# Tuning an antibody against a YCII-related domain

The starting design is an antibody Fv that the model cannot seat with any confidence on its target, a YCII-related domain-containing protein from the FCB group. All structures and outcomes here are computed, not measured, and may be mistaken.

Target: MPYRCMLRISFGEVGRSLTADEFATNGEKFKGLMQDWKKAGIRLIGTFGNSAHPGGYAHELLLEVNNYDDVGLIDRGLMREIKFESHQVDFGTAREWAEQGWDDA

Starting design: VH: QVHLEESGGGLVKPGGSLRLSCVASGFDFSKSDMSWIRQAPGKGLEWLSYINKDGSHISNADSMKGRFTISRDNARSSLYLQVHSLRVEDTAVYYCARQLDLVFFYTHFLLHWGQGTLVTVSS VL: QSALTQPPSASGTPGQRVTISCSGSSSNIGSLGRHWYQQLPGTAPKLLIYSDFFKASGVPDRFSGSRSGTSASLAISGLRSEDEADYYCAAHEGYSGPQVFGTGTKVTVL

Backbone model:
Amino acid sequence: MPYRCMLRISFGEVGRSLTADEFATNGEKFKGLMQDWKKAGIRLIGTFGNSAHPGGYAHELLLEVNNYDDVGLIDRGLMREIKFESHQVDFGTAREWAEQGWDDA
Amino acid sequence: QVHLEESGGGLVKPGGSLRLSCVASGFDFSKSDMSWIRQAPGKGLEWLSYINKDGSHISNADSMKGRFTISRDNARSSLYLQVHSLRVEDTAVYYCARQLDLVFFYTHFLLHWGQGTLVTVSS
Amino acid sequence: QSALTQPPSASGTPGQRVTISCSGSSSNIGSLGRHWYQQLPGTAPKLLIYSDFFKASGVPDRFSGSRSGTSASLAISGLRSEDEADYYCAAHEGYSGPQVFGTGTKVTVL
């Protein structure tokens, strides 16, 4: 039974300090992480850019994951490889998400 | 510092051919996508062609109509544009440019530009 | 066919603020952000702003970008004589489409 994982990557002040080249490198590393996720059986449902976020631009993804161990894979990859201000990874079923709203990984 | 230097322009008769070159330095050419842009005298900028870092993907403007061929030689840090069947309206300054692809922003743009090489097509 | 429209010219005196608009002709052109290039007389274009808001390295703080709906703007505050140039906005059609350049704006410092 598949689970949902919502990922938000916020660049904030860290992003404002990056050059265009550093952002491009960040993006290439992220493509590599996405390949690792694909090999692990994680599926991409959609991606979004949020330019209306008060704290600055955020990159958002909705993923279909196999279990909670995949949240750990995503989190460790991001923290190791990608320069960003903060990220949020939400994991659960529709019931858990609706009841807790913020019982996030 | 980053430098892109075009060459191979000049005066050519209609129907003729030229090979434009762009030599890169100051960055890892083999990890960069590249484009050609032109500007006719007194006119605006027109994108012509794109080639990704390993040459596996090429995208061309409709205005080229199969007359222009982009290629690269990563061992020589060089970008090329072969232009055939030249017409008077192809008279322009031709720029090579380093293209950056920003995955997180779903966008791409031209970060570094060469000085340009002038192609004049005249009988 | 998609196009990016700019005013043909803009002017100001030193110290003034000049704003250049960039309007797309279709709902998809520029939806992924607009870029701004400066072309000083007799030189190649230079990137100023990417993705509506971000300044390229070495670009002075007096240059800024903004967006409202399908229109984007470049502002030059504290105008200086060295800002006299042609300015082009650019975007691409859709996620991986070709680059489209605006019609260009000549900025004159009086």
């Amino acid at each position: 039974m598949p689970y949902r994982c919502m990922l938000r990557i916020s660049f904030g002040e860290v992003g404002r300090s990056l050059t265009a080249d550093e952002f491009a490198t960040n993006g290439e590393k992220f493509k590599g992480l996405m390949q690792d996720w694909k090999k692990a059986g994680i599926r991409l449902i959609g991606t979004f850019g949020n330019s209306a976020h008060p704290g600055g631009y955020a990159h958002e993804l909705l993923l279909e994951v196999n279990n909670y161990d995949d949240v750990g894979l995503i989190d460790r990859g991001l923290m190791r490889e990608i320069k960003f201000e903060s990220h949020q990874v939400d994991f659960g079923t529709a019931r858990e998400w609706a009841e807790q709203g913020w019982d996030d990984a | 510092q980053v430098h892109l230097e075009e060459s191979g322009g000049g005066l050519v008769k209609p129907g003729g051919s030229l090979r434009l070159s762009c030599v890169a330095s100051g960055f890892d050419f083999s990890k960069s996508d590249m484009s050609w842009i032109r500007q006719a005298p007194g006119k605006g900028l027109e994108w012509l062609s794109y080639i990704n870092k390993d040459g596996s993907h090429i995208s061309n403007a409709d205005s080229m109509k199969g007359r222009f061929t982009i290629s690269r030689d990563n061992a020589r840090s060089s970008l090329y544009l072969q232009v055939h069947s030249l017409r008077v309206e192809d008279t322009a300054v031709y720029y090579c440019a380093r293209q950056l692809d920003l995955v997180f922003f779903y966008t791409h743009f031209l970060l570094h530009w060469g000085q340009g090489t002038l192609v004049t097509v005249s009988s | 066919q998609s196009a990016l429209t700019q005013p043909p010219s803009a002017s100001g005196t030193p110290g003034q603020r000049v704003t250049i608009s960039c309007s797309g002709s279709s709902s998809n052109i520029g939806s992924l952000g607009r870029h701004w290039y400066q072309q000083l007389p007799g030189t190649a274009p230079k990137l100023l702003i990417y993705s509506d808001f971000f300044k390229a390295s070495g670009v002075p703080d007096r240059f800024s970008g903004s967006r409202s709906g399908t229109s984007a703007s470049l502002a030059i505050s504290g105008l200086r004589s060295e800002d006299e140039a042609d300015y082009y906005c650019a975007a691409h059609e859709g996620y991986s489409g070709p680059q489209v350049f605006g019609t260009g704006t000549k900025v004159t410092v009086l």

Numbering is sequential along each chain. Binder residues are marked heavy or light, and unmarked residues belong to the target. Each candidate is built on the baseline, the best design so far, and compared with it.

## Heavy D101Y + L102P

Both positions lie in CDR-H3, with no known contacts. What do an aromatic ring and a proline do here?

Result: The candidate underperforms in silico. Its placement stays uncertain, so contacts offer no explanation.

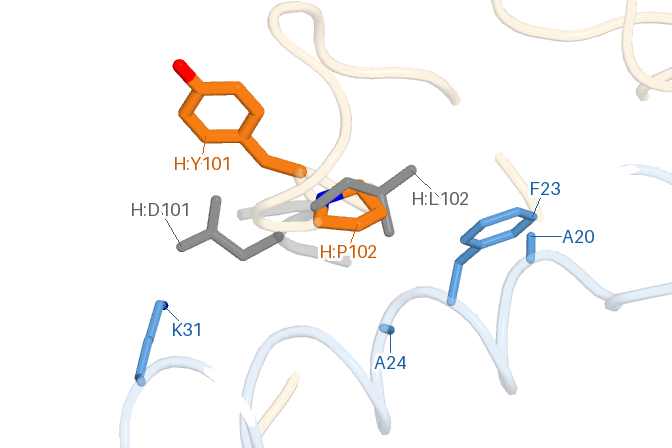
Heavy D101Y + L102P near A20, F23, A24 and K31, with old side chains gray, new ones orange and target residues blue. The close-ups each come from a single predicted structure, whose polar contacts are dashed; the text follows the consensus of the predictions, so the two can differ.

## Heavy R98Y + L111A

These residues, near opposite ends of CDR-H3, also lack defined partners. How does removing a charge and shortening a leucine play out?

Result: Predicted affinity is lower, again without a reliable pose to interpret.

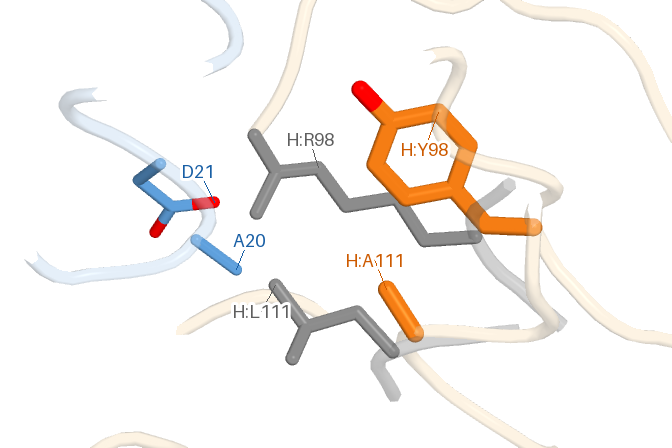
Heavy R98Y + L111A near A20 and D21.

## Heavy Y106K + light Y50Q

Neither tyrosine, one in CDR-H3 and one in the light framework, has an established contact. What if both become flexible and polar?

Result: The predicted effect is negative. The binding mode remains unresolved, as does the cause.

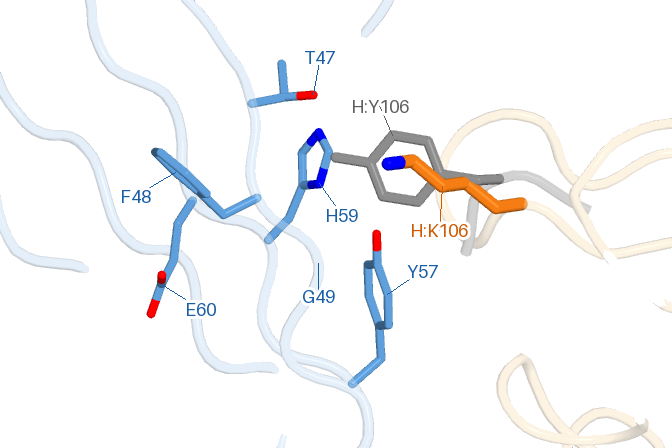
Heavy Y106K near T47, F48 and H59.

## Light L32Y + F54M

The old residues, in CDR-L1 and CDR-L2, have no assigned contacts. What follows when one loop gains a ring and the other loses one?

Result: The candidate outperforms in silico and becomes the baseline. A pose emerges in which light M54 grazes F23 and light Y32 has no lasting partner. So little contact does not explain the gain.

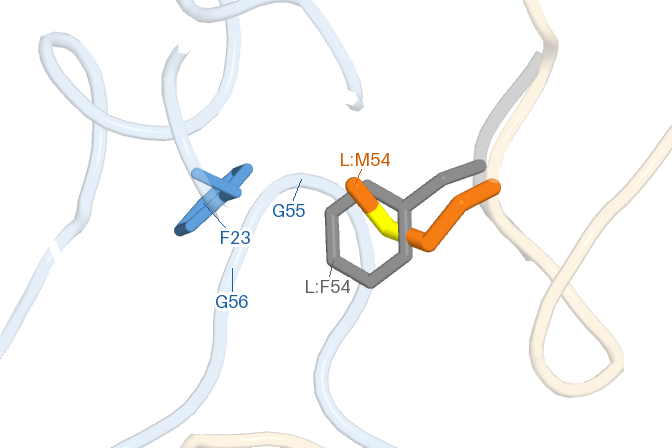
Light F54M near F23, G55 and G56.

## Heavy R98Q + light S57T

Heavy R98 forms a salt bridge with D21, while light S57 in CDR-L2 brushes T19. How do glutamine and threonine compare?

Result: Predicted binding is much weaker, and the pose becomes unreliable. Neutral glutamine cannot form the salt bridge, a plausible cause, though the threonine may contribute.

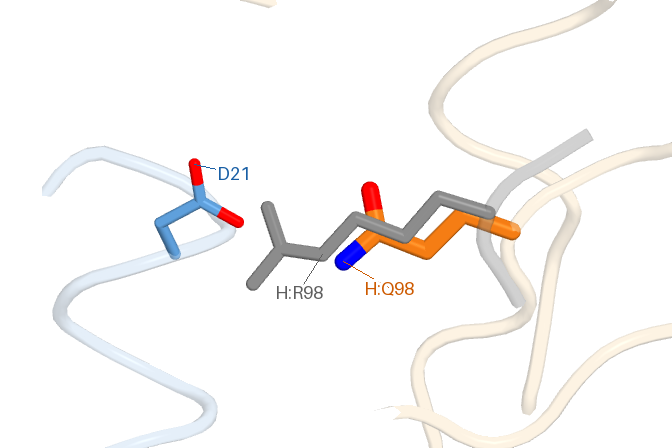
Heavy R98Q beside D21.

## Light F53D + M54Y

In CDR-L2, light F53 rests against S51 and A52, and light M54 only skims F23. How does an acid followed by a tyrosine fare?

Result: Predicted affinity is higher, and both changes enter the baseline. Light D53 makes a salt bridge and a backbone hydrogen bond with R16, while light Y54 packs against R16 and F23. Heavy F104 gains contact with I82, and heavy Y106 with T47 and F48. The pair probably suits arginine's two features: a charged tip for the acid and a long stem for the ring.

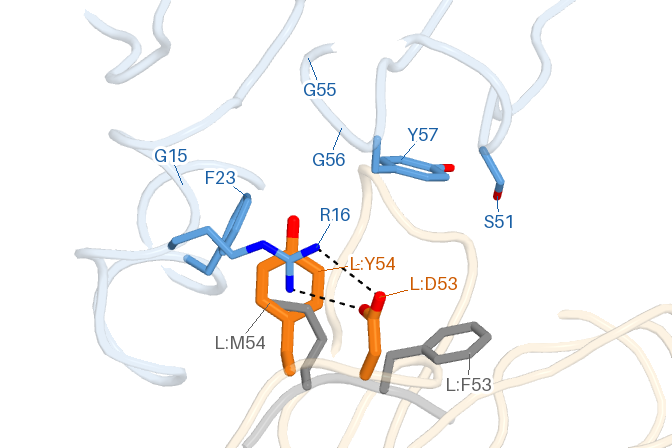
Light F53D + M54Y near G15, R16 and F23.

## Heavy Y106S + L111V

Heavy Y106 lies against T47, F48, G49 and H59, hydrogen bonding to T47, H59 and the F48 backbone. Heavy L111 touches A20. What do smaller side chains do?

Result: The pair is predicted to be harmful. Heavy S106 holds no contact and heavy V111 hardly reaches A20, although heavy L100 picks up D21. Serine keeps a hydroxyl but probably cannot carry it to the target's strands.

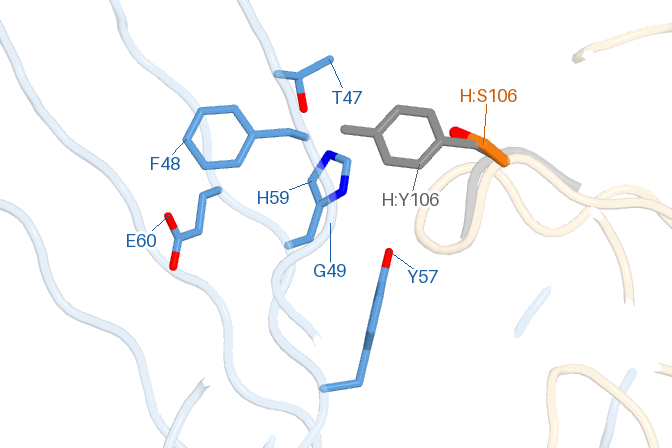
Heavy Y106S near T47, F48, G49 and H59.

## Heavy F105L + light G30R

Heavy F105 in CDR-H3 nestles against F23 and Y57; light G30 in CDR-L1 has no regular partner. What do leucine and arginine bring?

Result: The candidate underperforms in silico. Heavy L105 keeps only F23, light R30 finds no partner, and heavy Y106 loses its T47 contacts and F48 hydrogen bond. Leucine may support the loop less well than a ring does.

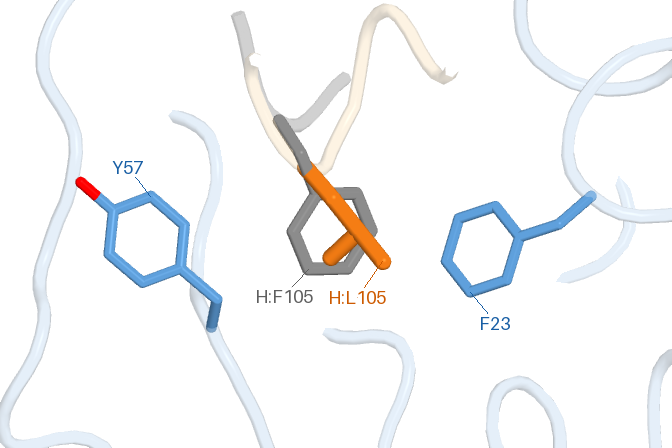
Heavy F105L beside F23 and Y57.

## Heavy Y106M + light Y50I

Heavy Y106 bonds to T47, F48 and H59, and light Y50 sits against A20. How do nonpolar, ringless replacements perform?

Result: Predicted affinity is far lower, with no dependable pose. Methionine lacks tyrosine's flat face and hydroxyl, which may matter, but the two changes cannot be separated.

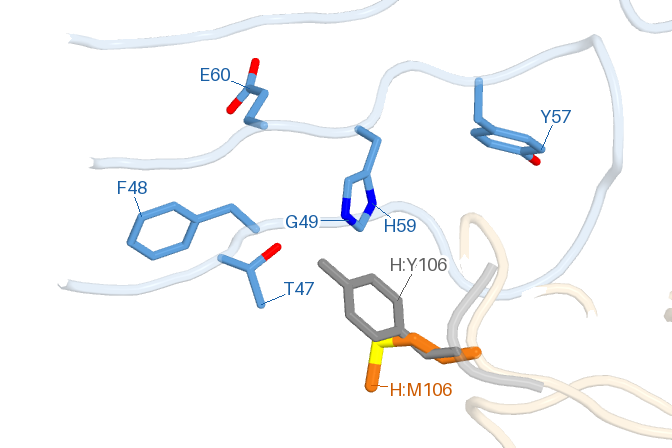
Heavy Y106M near T47, F48 and H59.

## Heavy F109L + light G33S

Heavy F109 in CDR-H3 contacts A20, while light G33 in CDR-L1 stays clear of the target. What happens when the first shrinks and the second grows?

Result: The pair is predicted to be helpful and joins the baseline. Neither new residue keeps hold of the target, but heavy D101 gains a salt bridge with K31. The benefit may be indirect, through a shift in the loops.

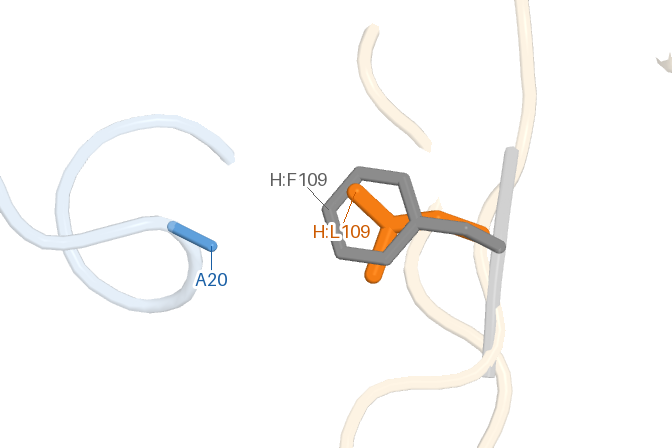
Heavy F109L near A20.

## Heavy F104I + L111I

Heavy F104 is surrounded by F11, F23, N26, G27, F30 and H59, with backbone hydrogen bonds to Y57 and H59. Heavy L111 just brushes A20 and D21. How does isoleucine serve at both sites?

Result: The predicted effect is strongly negative, and the model no longer settles on a pose. A short, branched side chain probably fills the aromatic pocket poorly.

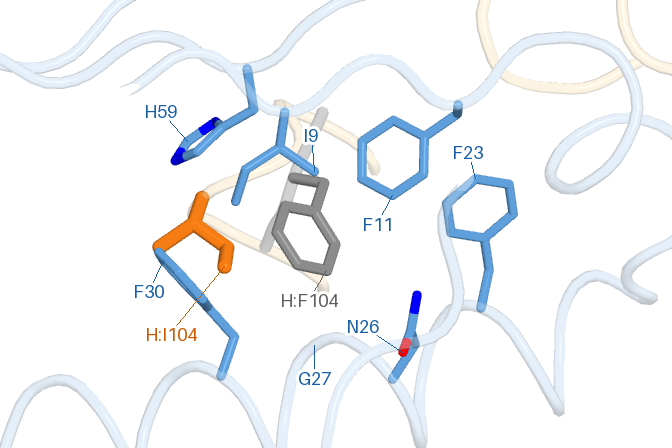
Heavy F104I laid onto the earlier design's pose, among F11, F23, F30 and H59.

## Heavy F105L + Y106G

Heavy F105 touches F23 and Y57, and heavy Y106 engages T47, F48 and H59. What comes of removing both rings?

Result: Predicted binding is weaker. Heavy L105 retains both partners this time, but heavy G106 has none. Heavy F104 gains I9 yet loses its bond to H59, and light D53 loses its backbone bond to R16. The missing tyrosine is a likely cause.

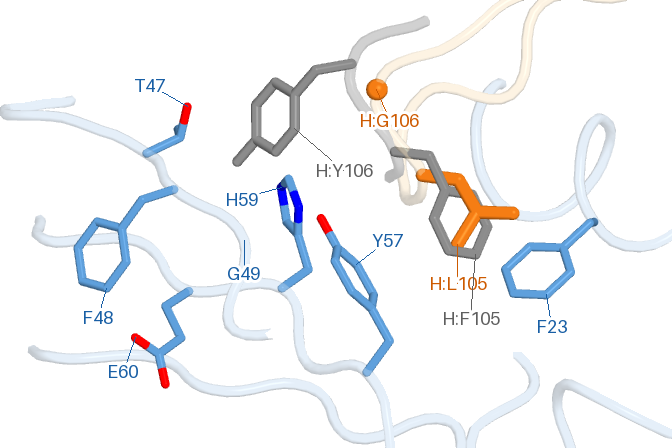
Heavy F105L + Y106G near F23, T47, F48, Y57 and H59.

## Heavy D101Y + light Y54F

Heavy D101 pairs with K31 but lies near the like-charged E28. Light Y54 covers G15, R16 and F23. What is the effect of dropping the acid and the hydroxyl?

Result: The candidate underperforms badly in silico. Heavy Y101 merely grazes A24, and light F54 loses G15. Light Y50 gains F23, but heavy F104 loses F23 and its Y57 bond. Giving up the salt bridge may cost more than escaping E28 saves.

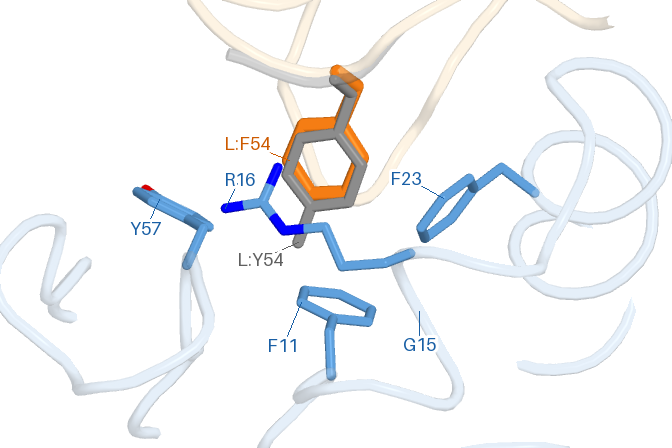
Light Y54F near G15, R16 and F23.

## Heavy F105A + light Y50Q

Heavy F105 leans on F23 and Y57, and light Y50 on A20. How do alanine and glutamine do in their places?

Result: Predicted affinity is much lower. Heavy A105 keeps only Y57, and light Q50 skims A20 and Y57. Heavy K53 pairs with E28 and light S51 bonds to Y57, but light Y54 loses F23, and backbone bonds to Y57 and R16 disappear. Thinner packing around F23 probably outweighs the new polar contacts.

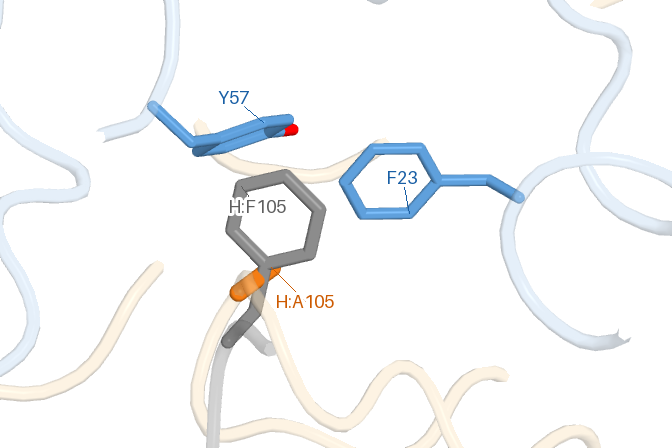
Heavy F105A beside F23 and Y57.

## Heavy D101E + F104Q

Heavy D101 sits between K31 and E28, and heavy F104 fills the pocket lined by F11, F23 and F30. What do a longer acid and an amide offer?

Result: The predicted effect is negative. Heavy E101 has the same charged neighbors. Heavy Q104 keeps F11, H59 and the Y57 bond and adds a hydrogen bond to the G27 backbone, but loses F23, N26 and F30. That bond seems poor compensation for aromatic packing.

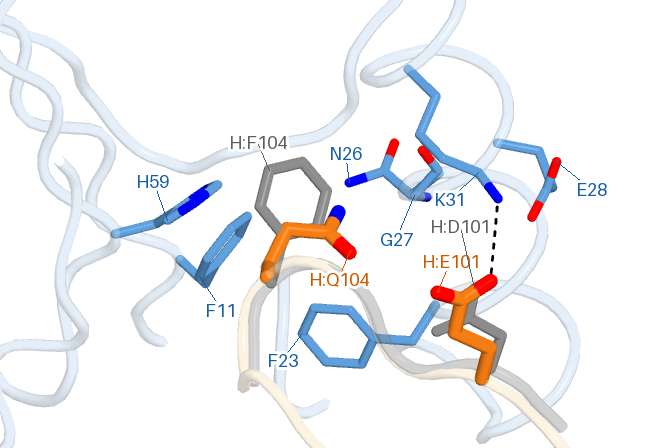
Heavy D101E + F104Q near F11, F23, G27, E28 and K31.

## Heavy F105A + light Y50F

Heavy F105 contacts F23 and Y57, while light Y50 contacts A20. What if the alanine comes with a ring retained at light position 50?

Result: Predicted binding is far weaker. Light F50 still meets A20, but heavy A105 scarcely reaches its partners. Heavy F104 loses its H59 bond, and heavy Y106 loses T47. Two large losses now share heavy F105A, which casts suspicion on it without isolating it.

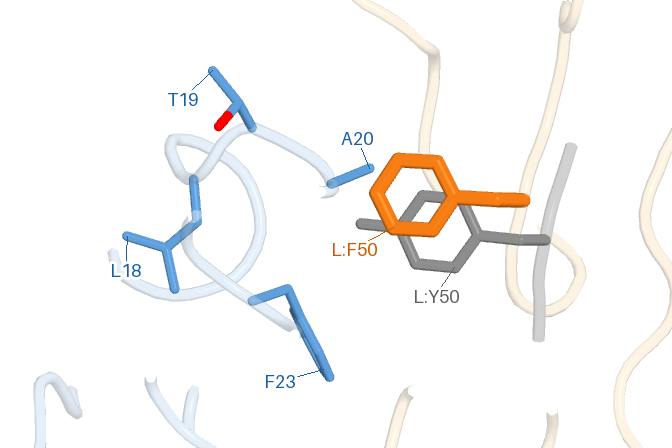
Light Y50F near L18, T19, A20 and F23.

## Light D53I + Y54K

Light D53 holds R16 by charge and a backbone bond, and light Y54 lies against G15, R16 and F23. How do isoleucine and lysine suit this patch?

Result: The pair is predicted to be very harmful. Light I53 has no stable partner. Light K54 bonds to the R16 and L18 backbones and touches F23 and Y57, while heavy F104 loses F23 and both backbone bonds. Removing an acid and adding a positive charge beside R16 is probably unfavorable.

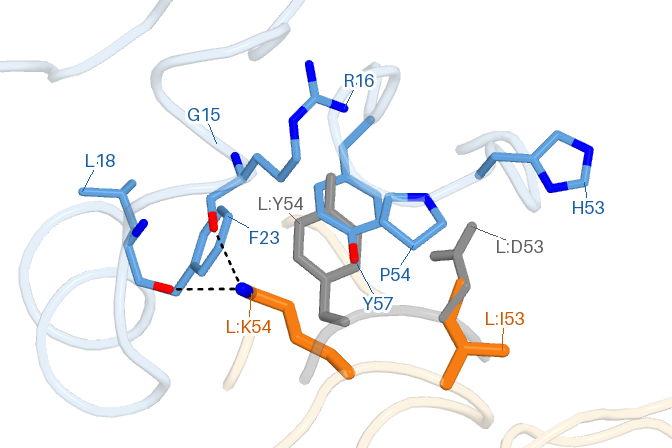
Light D53I + Y54K near R16, L18, F23 and Y57.

## Heavy R98T + D101Q

Heavy R98 pairs with D21, and heavy D101 with K31, close to E28. What happens when both become neutral?

Result: The candidate underperforms in silico. Heavy T98 makes no lasting contact, and heavy Q101 offers K31 only a hydrogen bond. Heavy F104 also loses F23. The loss of both salt bridges is the likely reason.

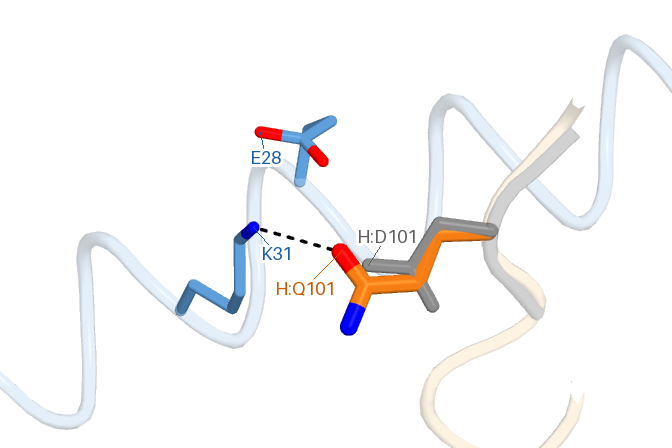
Heavy D101Q near E28 and K31.

## The final design

The best design carries heavy F109L and light L32Y + G33S + F53D + F54Y. It far outperforms the start in silico, although its interface is modelled with only moderate confidence.

Final design: VH: QVHLEESGGGLVKPGGSLRLSCVASGFDFSKSDMSWIRQAPGKGLEWLSYINKDGSHISNADSMKGRFTISRDNARSSLYLQVHSLRVEDTAVYYCARQLDLVFFYTHLLLHWGQGTLVTVSS VL: QSALTQPPSASGTPGQRVTISCSGSSSNIGSYSRHWYQQLPGTAPKLLIYSDDYKASGVPDRFSGSRSGTSASLAISGLRSEDEADYYCAAHEGYSGPQVFGTGTKVTVL

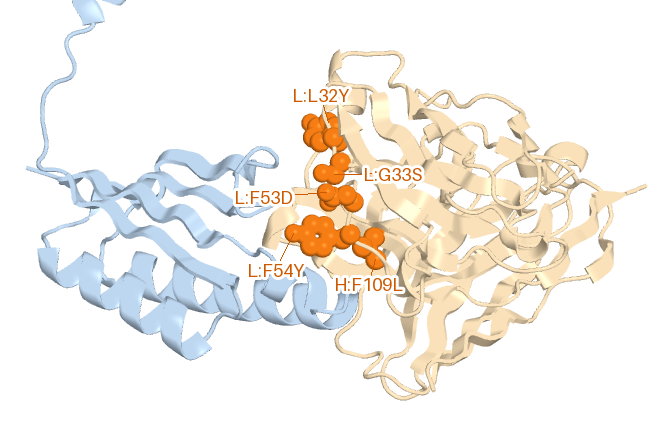
The final complex, with the target pale blue, the binder pale orange and side chains that differ from the start as orange spheres.

## What this target wants

Because changes come in pairs, preferences at single positions are inferences. The predictions favor an aromatic core in CDR-H3: heavy F104 in the pocket of F11, F23 and F30, heavy F105 against F23 and Y57, and heavy Y106 bringing a ring and hydroxyl to T47, F48 and H59. Nonpolar heavy L100, L102 and V103, along with light Y50, cover the helix from A20 to K31.

Around that core, they favor complementary charges: heavy R98 for D21, heavy D101 for K31, and light D53 for R16, with light Y54 packing alongside. They argue against shrinking or replacing the core rings, neutralizing the salt bridges, or putting a positive charge next to R16.